A binder at this site on a bacterial winged helix DNA-binding domain-containing protein faced a mixed chemical problem. The surface, mostly helical, set leucines and valines that favor burial beside arginines and glutamates that need water or a polar partner. All structures and binding changes described here were computed by a predictive model, not measured.

Target sequence: MARELEQTARELQRLDQLLQHRARLGICVLLAGVDRMSFSRLKELLRLTDGNLGAQLRKLEDAGYLSVHKAFIERRPVSWYALTEQGTHALGVHLAGMEMLVKSVERGARGGDG

Starting binder, a 73-residue minibinder: SAAILARLFRIARRLERRLRGSRSRETERIREALRKVLKAAESDDDDDKFEVIVEAVKLLMDLIQALKEAADQ

Predicted complex (target, then binder):
């Protein structure tokens, strides 16, 4: 039990650190389900403050995981966010790594009969 | 994409199954929340699918954090 948890923690640290943050993972998974999403919609769904959401989006943009298109709707500024090809790939690798970790813990609990 | 979302929910199903029979109140609460999210995701109701995705991500990250804390002790 304790040794398995220690190995799991080390393997989790090898996952994409940018996506080890709840808000950043949530942003990327939401964007993976659509072509684009507005700042306001992301804020509503994730229930974040403007400042916190903006900071997390900036980190993802700086890493090349998402792009932003700034537009106006009825004279109001609207920022649209979308995953880049790099972001989509990074998210896929991250979730595949998470799935492998979960499988490893599940197999160990069942006595490793495979 | 649909493949990414399918993987997210597959991970959630594995974790919910792993937590069955836990004697921790906190872990049982997380398991039950995962079960409800997974049941809602099986519905073809589009109204709240993004809310289901967000809740699934939240629960997975809560569990991963709990695993990290257990490993540090």
């Amino acid at each position: 039990m304790a040794r398995e948890l220690e190995q799991t923690a080390r393997e989790l640290q090898r996952l994409d650190q940018l996506l080890q943050h709840r808000a950043r993972l949530g942003i990327c998974v939401l964007l993976a389900g659509v072509d684009r999403m507005s700042f306001s919609r992301l804020k509503e769904l994730l229930r974040l403050t403007d400042g916190n959401l903006g900071a997390q989006l900036r980190k993802l943009e700086d890493a090349g995981y998402l792009s932003v298109h700034k537009a106006f709707i009825e004279r109001r500024p609207v920022s649209w966010y979308a995953l880049t090809e790099q972001g989509t790939h990074a998210l896929g690798v991250h979730l595949a790594g998470m799935e492998m970790l979960v499988k490893s813990v599940e197999r160990g609990a069942r006595g490793g009969d495979g | 994409s649909a493949a990414i979302l399918a993987r997210l929910f597959r991970i959630a199903r594995r974790l919910e199954r792993r937590l069955r029979g836990s004697r921790s109140r906190e872990t049982e609460r997380i398991r039950e929340a995962l079960r409800k999210v997974l049941k809602a995701a099986e519905s073809d109701d589009d109204d709240d699918k993004f809310e289901v995705i967000v809740e699934a991500v939240k629960l997975l990250m809560d569990l991963i954090q709990a695993l990290k804390e257990a490993a540090d002790q």

The binder presented its first and third helices to the target. Each design was made from the current lead, initially this starting sequence. Edited residues and headings always refer to the binder.

## Design 1: Ile11 and Lys68

Ile11 to Pro with Lys68 to Arg was predicted to weaken binding greatly, and both were dropped. Ile11 had rested against target Leu95, Met98 and Glu99, while Lys68 only grazed target Leu12 and Gln20. The model found no reliable placement for the edited binder. Proline lacks a backbone NH and may have disrupted the first helix, though its effect was not isolated.

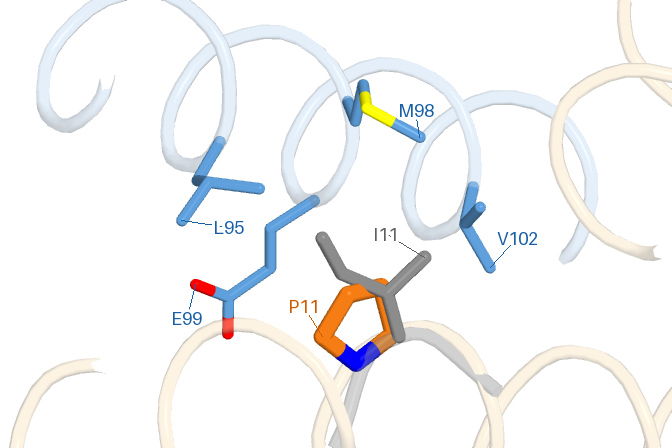
Ile11 to Pro near target Leu95, Met98, Glu99 and Val102, with the old side chain gray, the new one orange and target residues blue. Each close-up shows one of several predicted models, with close polar atoms joined by dashes; the discussion ignores those that don't recur across predictions.

## Design 2: Leu8 and Ile53

With Leu8 to Val and Ile53 to Met, the binder was modelled as binding far more loosely. Leu8 had brushed target Val29 and Leu95, and Ile53 had lain against target Val29 and Leu30. No dependable complex emerged, suggesting that nonpolar character alone was insufficient and shape also mattered.

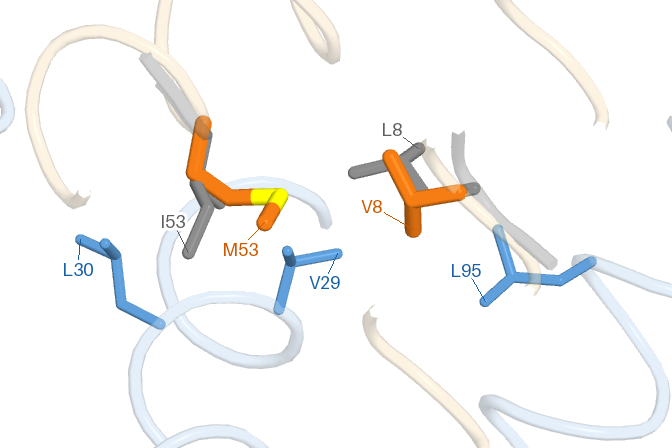
Ile53 to Met and Leu8 to Val near target Val29, Leu30 and Leu95.

## Design 3: Arg18

Arg18 to Val was expected to raise affinity, and this design became the current lead. Arginine had touched target Val105 and Ala109 without forming a salt bridge, whereas valine met target Val105 and Glu106. A compact side chain may have suited this edge better than a long one with an unpaired charge.

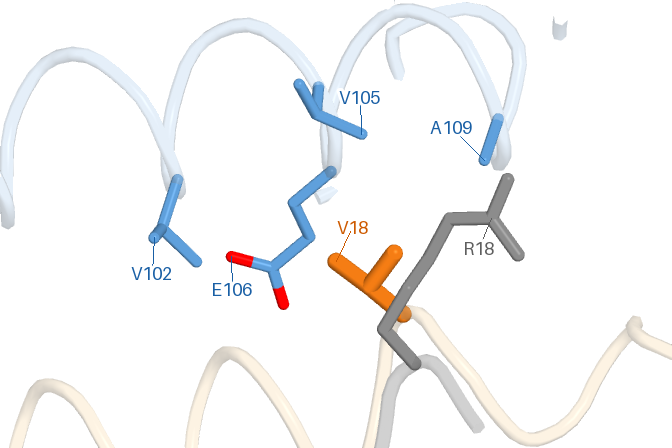
Arg18 to Val near target Val102, Val105, Glu106 and Ala109.

## Design 4: Leu8 and Val57

Leu8 to Lys with Val57 to Ala sharply weakened predicted binding and left the binder's placement uncertain. Val57 had covered target Leu25, Gly26 and Val29, and Leu8 had skimmed that same valine. Either lost nonpolar bulk or a charge in greasy surroundings could have been responsible.

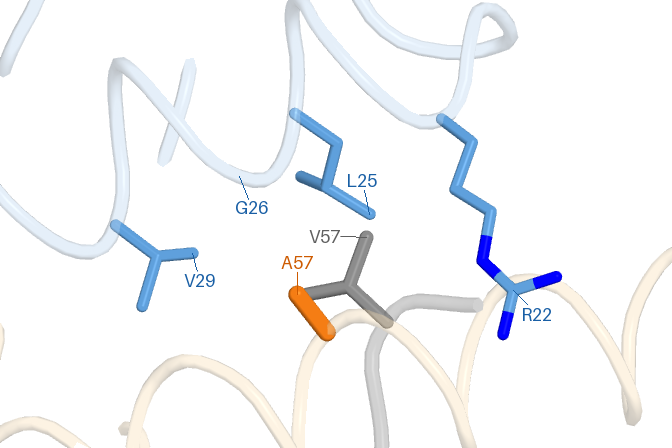
Val57 to Ala near target Arg22, Leu25, Gly26 and Val29.

## Design 5: Val54

Val54 to Met gave a looser predicted complex and was set aside. Valine had fitted against target Leu30, Leu45 and Leu46; methionine exchanged Leu45 for Gly26. At the far end of the interface, binder Val18 lost target Val105. The leucine cluster apparently preferred the short, branched side chain.

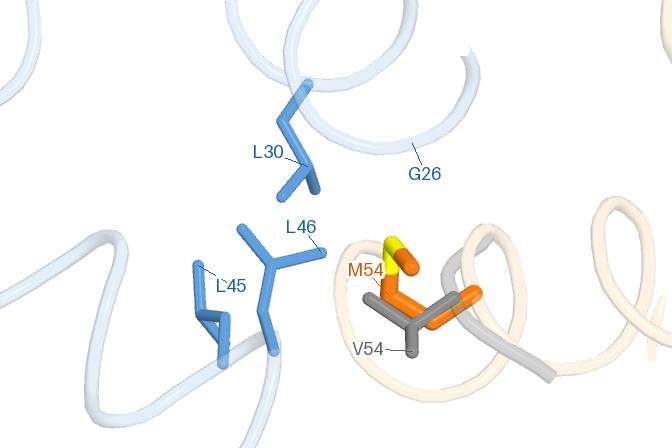
Val54 to Met near target Gly26, Leu30, Leu45 and Leu46.

## Design 6: Ala71

Ala71 to Met was expected to leave affinity about intact, so the lead stood. Near the end of the third helix, alanine had touched target Glu6, while methionine reached target Ala9 and Leu12. This rim seemed to accommodate the longer chain without rewarding it.

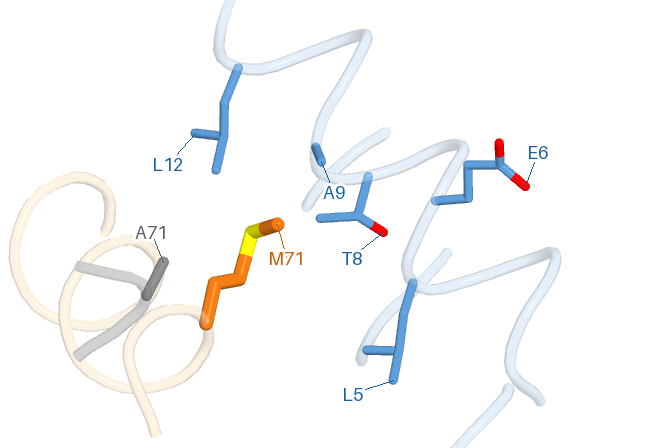
Ala71 to Met near target Glu6, Ala9 and Leu12.

## Design 7: Ile11 and Leu15

The computed effect of Ile11 to Leu with Leu15 to Ile was weaker binding. Position 15 stayed on target Val102, but position 11 gave up target Leu95 and met Met98 and Val102. Elsewhere, binder Lys68 lost its hydrogen bond to target Gln20. Moving a side-chain branch evidently could rearrange the fit without any change in size.

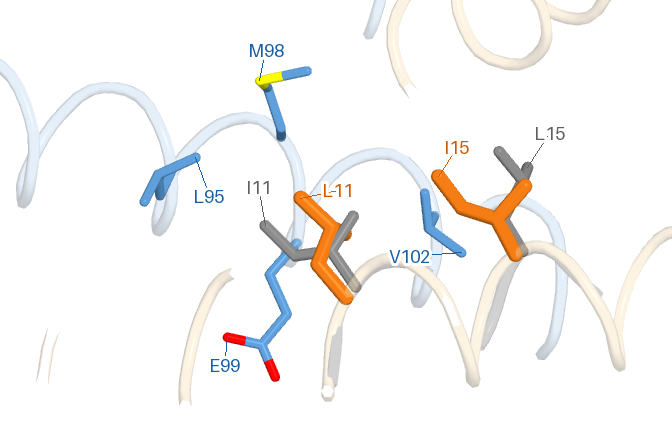
Ile11 to Leu and Leu15 to Ile near target Leu95, Met98, Glu99 and Val102.

## Design 8: Ile4 and Lys58

With Ile4 to Val and Lys58 to Glu, the binder was predicted to hold about as well as the current lead, and neither edit was kept. Valine preserved the contacts with target Ala32 and Leu91. Lysine had leaned on target Arg22, and glutamate engaged that residue through a backbone hydrogen bond. Despite the opposite charges, no salt bridge appeared there.

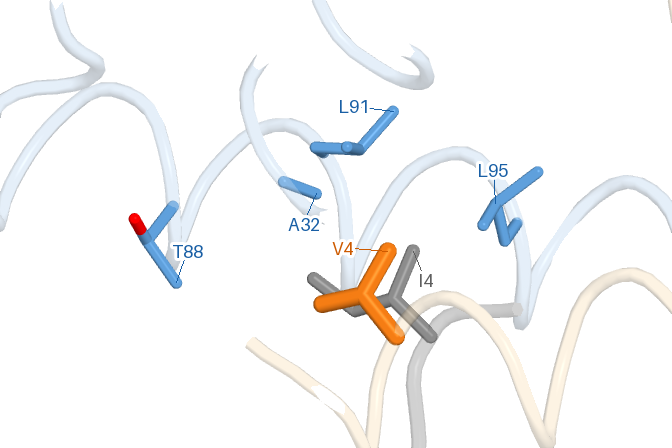
Ile4 to Val near target Ala32, Thr88, Leu91 and Leu95.

## Design 9: Val18 and Asp47

Val18 to Gln with Asp47 to Glu left expected affinity essentially unchanged, and the lead remained. Glutamine gave up target Val105, stayed against Glu106 and hydrogen-bonded to the backbone of Val102. Position 47 kept its salt bridge to target Arg41, while binder Arg14 lost its bridge to target Glu99. Gains and losses may have cancelled.

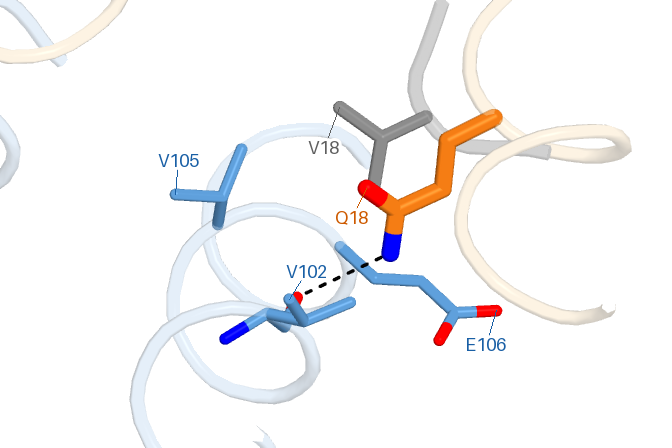
Val18 to Gln near target Val102, Val105 and Glu106.

## Design 10: Arg7 and Leu67

Arg7 to Phe with Leu67 to Trp severely weakened modelled binding, and no trustworthy arrangement was found. Arg7 had lain along target Leu95 and Ala96 while pairing with Glu99, a double role that phenylalanine could not fill. Tryptophan may also have been too bulky where Leu67 had met target Leu5.

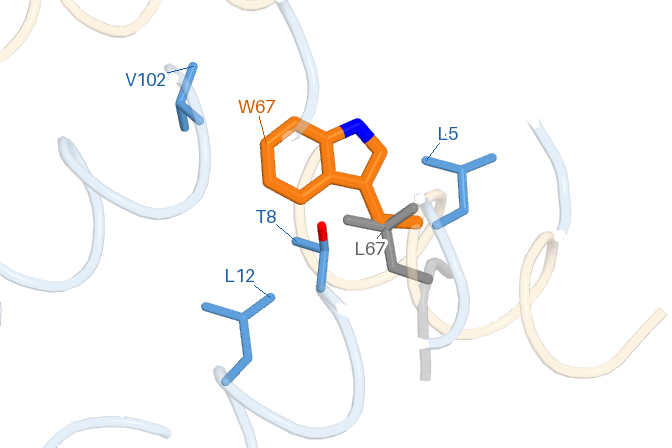
Leu67 to Trp near target Leu5, Thr8, Leu12 and Val102.

## Design 11: Lys58 and Met61

Lys58 to Tyr with Met61 to Ser was predicted to bind more tightly, and both entered the current lead. Tyrosine retained the contact with target Arg22, added Leu46 and hydrogen-bonded to that leucine's backbone. Serine kept only target Arg22, relinquishing Gln20, His21 and Leu25. A ring with a hydroxyl plausibly suited this partly polar edge, but the two contributions were not separated.

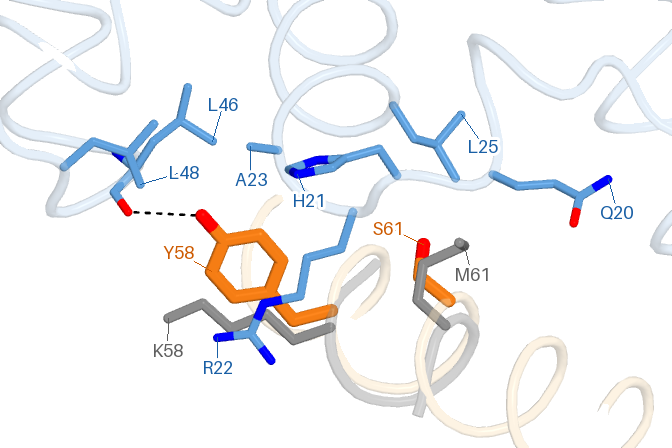
Met61 to Ser and Lys58 to Tyr near target Gln20, Arg22, Leu25 and Leu46.

## Design 12: Thr27 and Ile64

Thr27 to Ala with Ile64 to Met raised expected affinity, and both were carried forward. Position 27, in the second helix, made no lasting target contact in either form. Position 64 kept target Met98 but lost Leu101, and the hydrogen bond from binder Lys68 to target Gln20 disappeared. These contacts did not explain the gain.

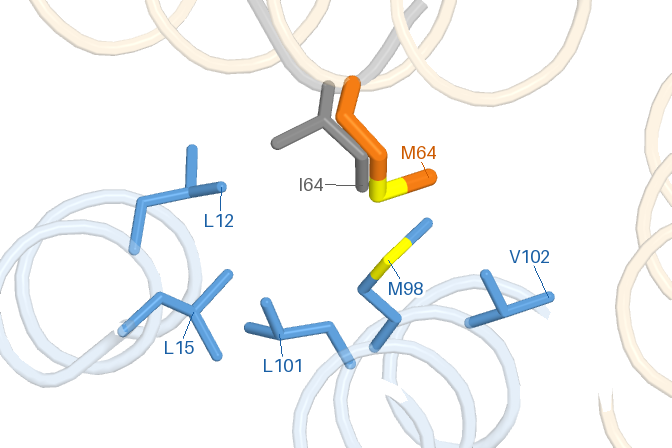
Ile64 to Met near target Leu12, Met98 and Leu101.

## Design 13: Glu16 and Glu32

Glu16 to Ala with Glu32 to Arg greatly weakened predicted binding. Neither position held the target before or after, yet binder Ile4, Arg7 and Ile11 lost target Leu91, Ala96 and Leu95, respectively. Removing two acids from an arginine-rich region may have unsettled the binder and shifted its first helix.

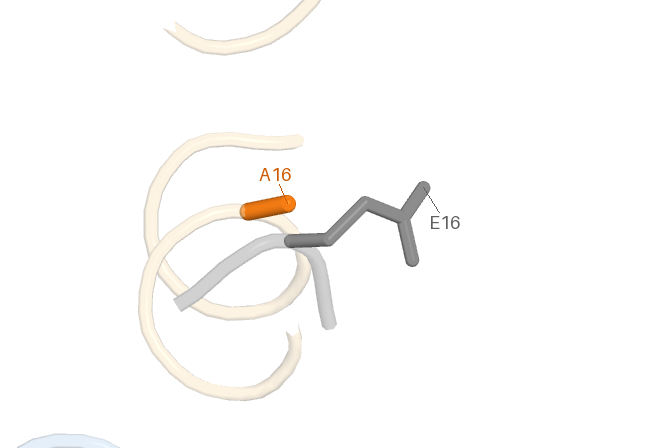
Glu16 to Ala, with no target residue close enough to be drawn.

## Design 14: Tyr58 and Ser61

With Tyr58 to Glu and Ser61 to Asn, the binder was computed to bind much more loosely. Both positions still touched target Arg22, but the contact and hydrogen bond with target Leu46 vanished. Glutamate had been tolerated in design 8, where it replaced lysine, so the loss of tyrosine was a likelier cause than the acid itself. Asparagine may have contributed too.

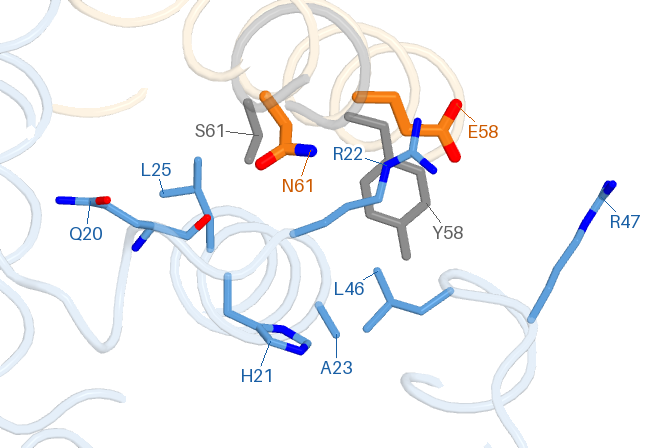
Tyr58 to Glu and Ser61 to Asn near target Gln20, Arg22 and Leu46.

## Design 15: Ile4 and Ile11

Ile4 to Val with Ile11 to Leu was expected to lower affinity substantially. Valine kept target Ala32 and Leu91, but leucine again abandoned target Leu95 for Val102. Binder Ile53 also lost target Leu30. The echo of design 7 cast suspicion on position 11.

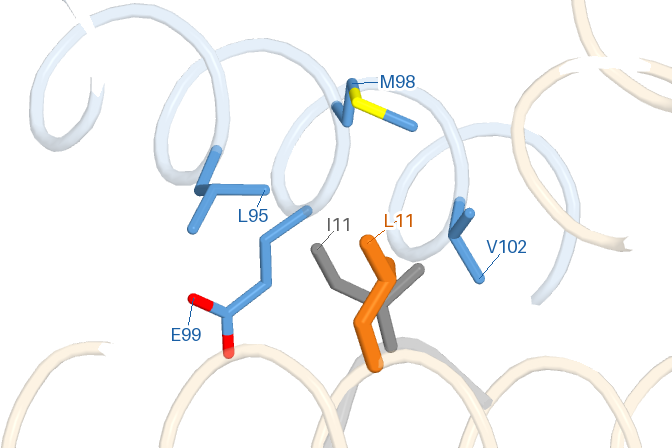
Ile11 to Leu near target Leu95, Met98, Glu99 and Val102.

## Design 16: Ile4 and Ser61

Ile4 to Met with Ser61 to Asn weakened modelled binding. Methionine kept target Leu91 but left Ala32 for Thr88 and Leu95, while binder Ile11 lost that same Leu95, perhaps through competition. Asparagine added a hydrogen bond to the backbone of target Gln20, yet the pair still fell short of the current lead.

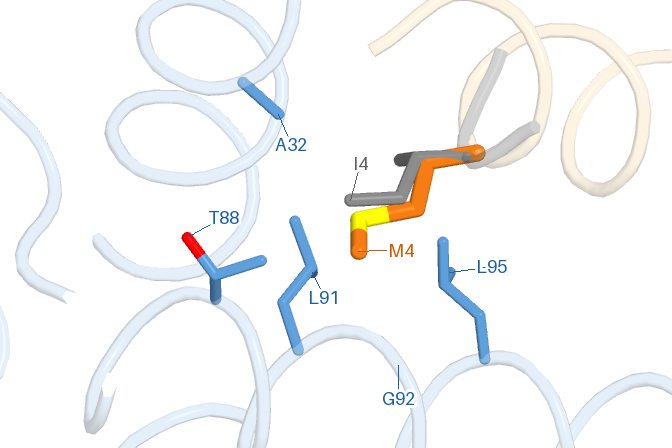
Ile4 to Met near target Ala32, Thr88, Leu91 and Leu95.

## Design 17: Ile4

With Ile4 to Val alone, predicted binding roughly matched the current lead, which was retained. The smaller residue still reached target Ala32 and Leu91. This implicated Ile11 to Leu as the main liability in design 15.

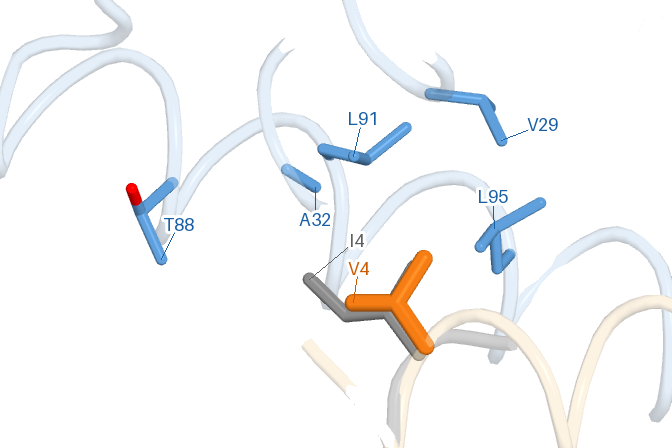
Ile4 to Val near target Val29, Ala32, Leu91 and Leu95.

## Design 18: Val57 and Ala71

Val57 to His with Ala71 to Tyr was expected to lower affinity steeply. Histidine kept target Gly26 but traded Leu25 and Val29 for Arg22, and binder Ile53 also lost target Val29. Tyrosine touched target Ala9 but no longer Leu5. Since position 71 had tolerated methionine, a polar ring on the nonpolar patch at position 57 seemed the likelier problem.

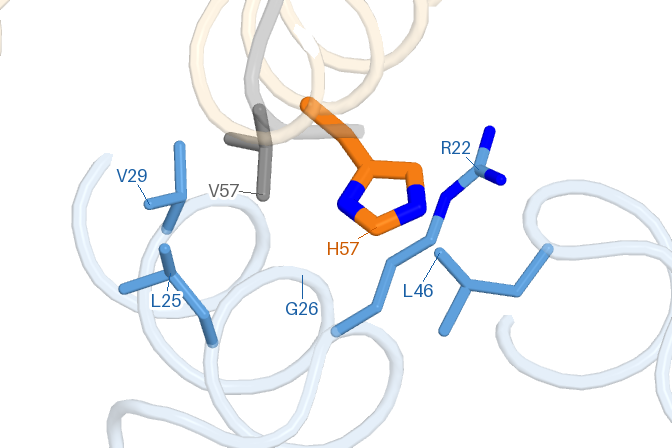
Val57 to His near target Arg22, Leu25, Gly26 and Val29.

## The final binder

Design 12 was the best overall, carrying Arg18 to Val, Thr27 to Ala, Lys58 to Tyr, Met61 to Ser and Ile64 to Met. It was predicted to bind far better than the starting binder, with a confidently modelled interface.

Final sequence: SAAILARLFRIARRLERVLRGSRSREAERIREALRKVLKAAESDDDDDKFEVIVEAVYLLSDLMQALKEAADQ

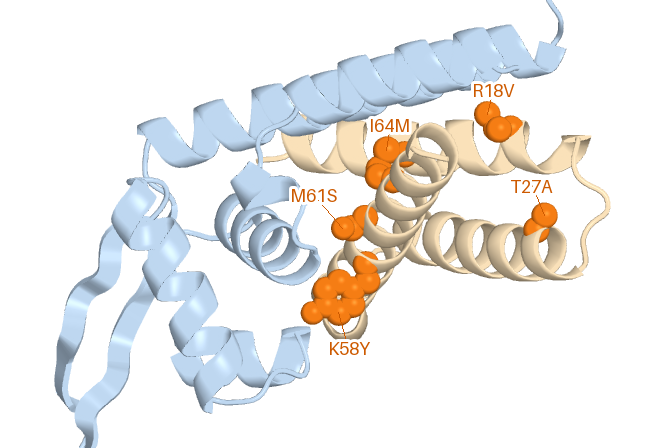
The whole final complex, with the target pale blue, the binder pale orange and side chains that differ from the start as orange spheres.

The predictions favored a closely fitted nonpolar center. Binder Phe50, Ile53, Val54 and Val57 covered the target patch around Val29, Leu30 and Leu45, with valine preferred to methionine at position 54. On the first helix, they favored isoleucine at position 11 against target Leu95 and Met98, and accepted isoleucine or valine at position 4.

Around this center, the best model paired binder Arg7, Arg10, Arg14 and Arg17 with target Glu99 or Glu106, and binder Asp62 with target Arg22. The predictions favored an uncharged residue at position 18, Tyr58 together with a small Ser61 near target Arg22 and Leu46, and Met64 together with Ala27. They argued against proline in the first helix, reshaping the central side chains, and assuming that charges away from the interface could be changed freely.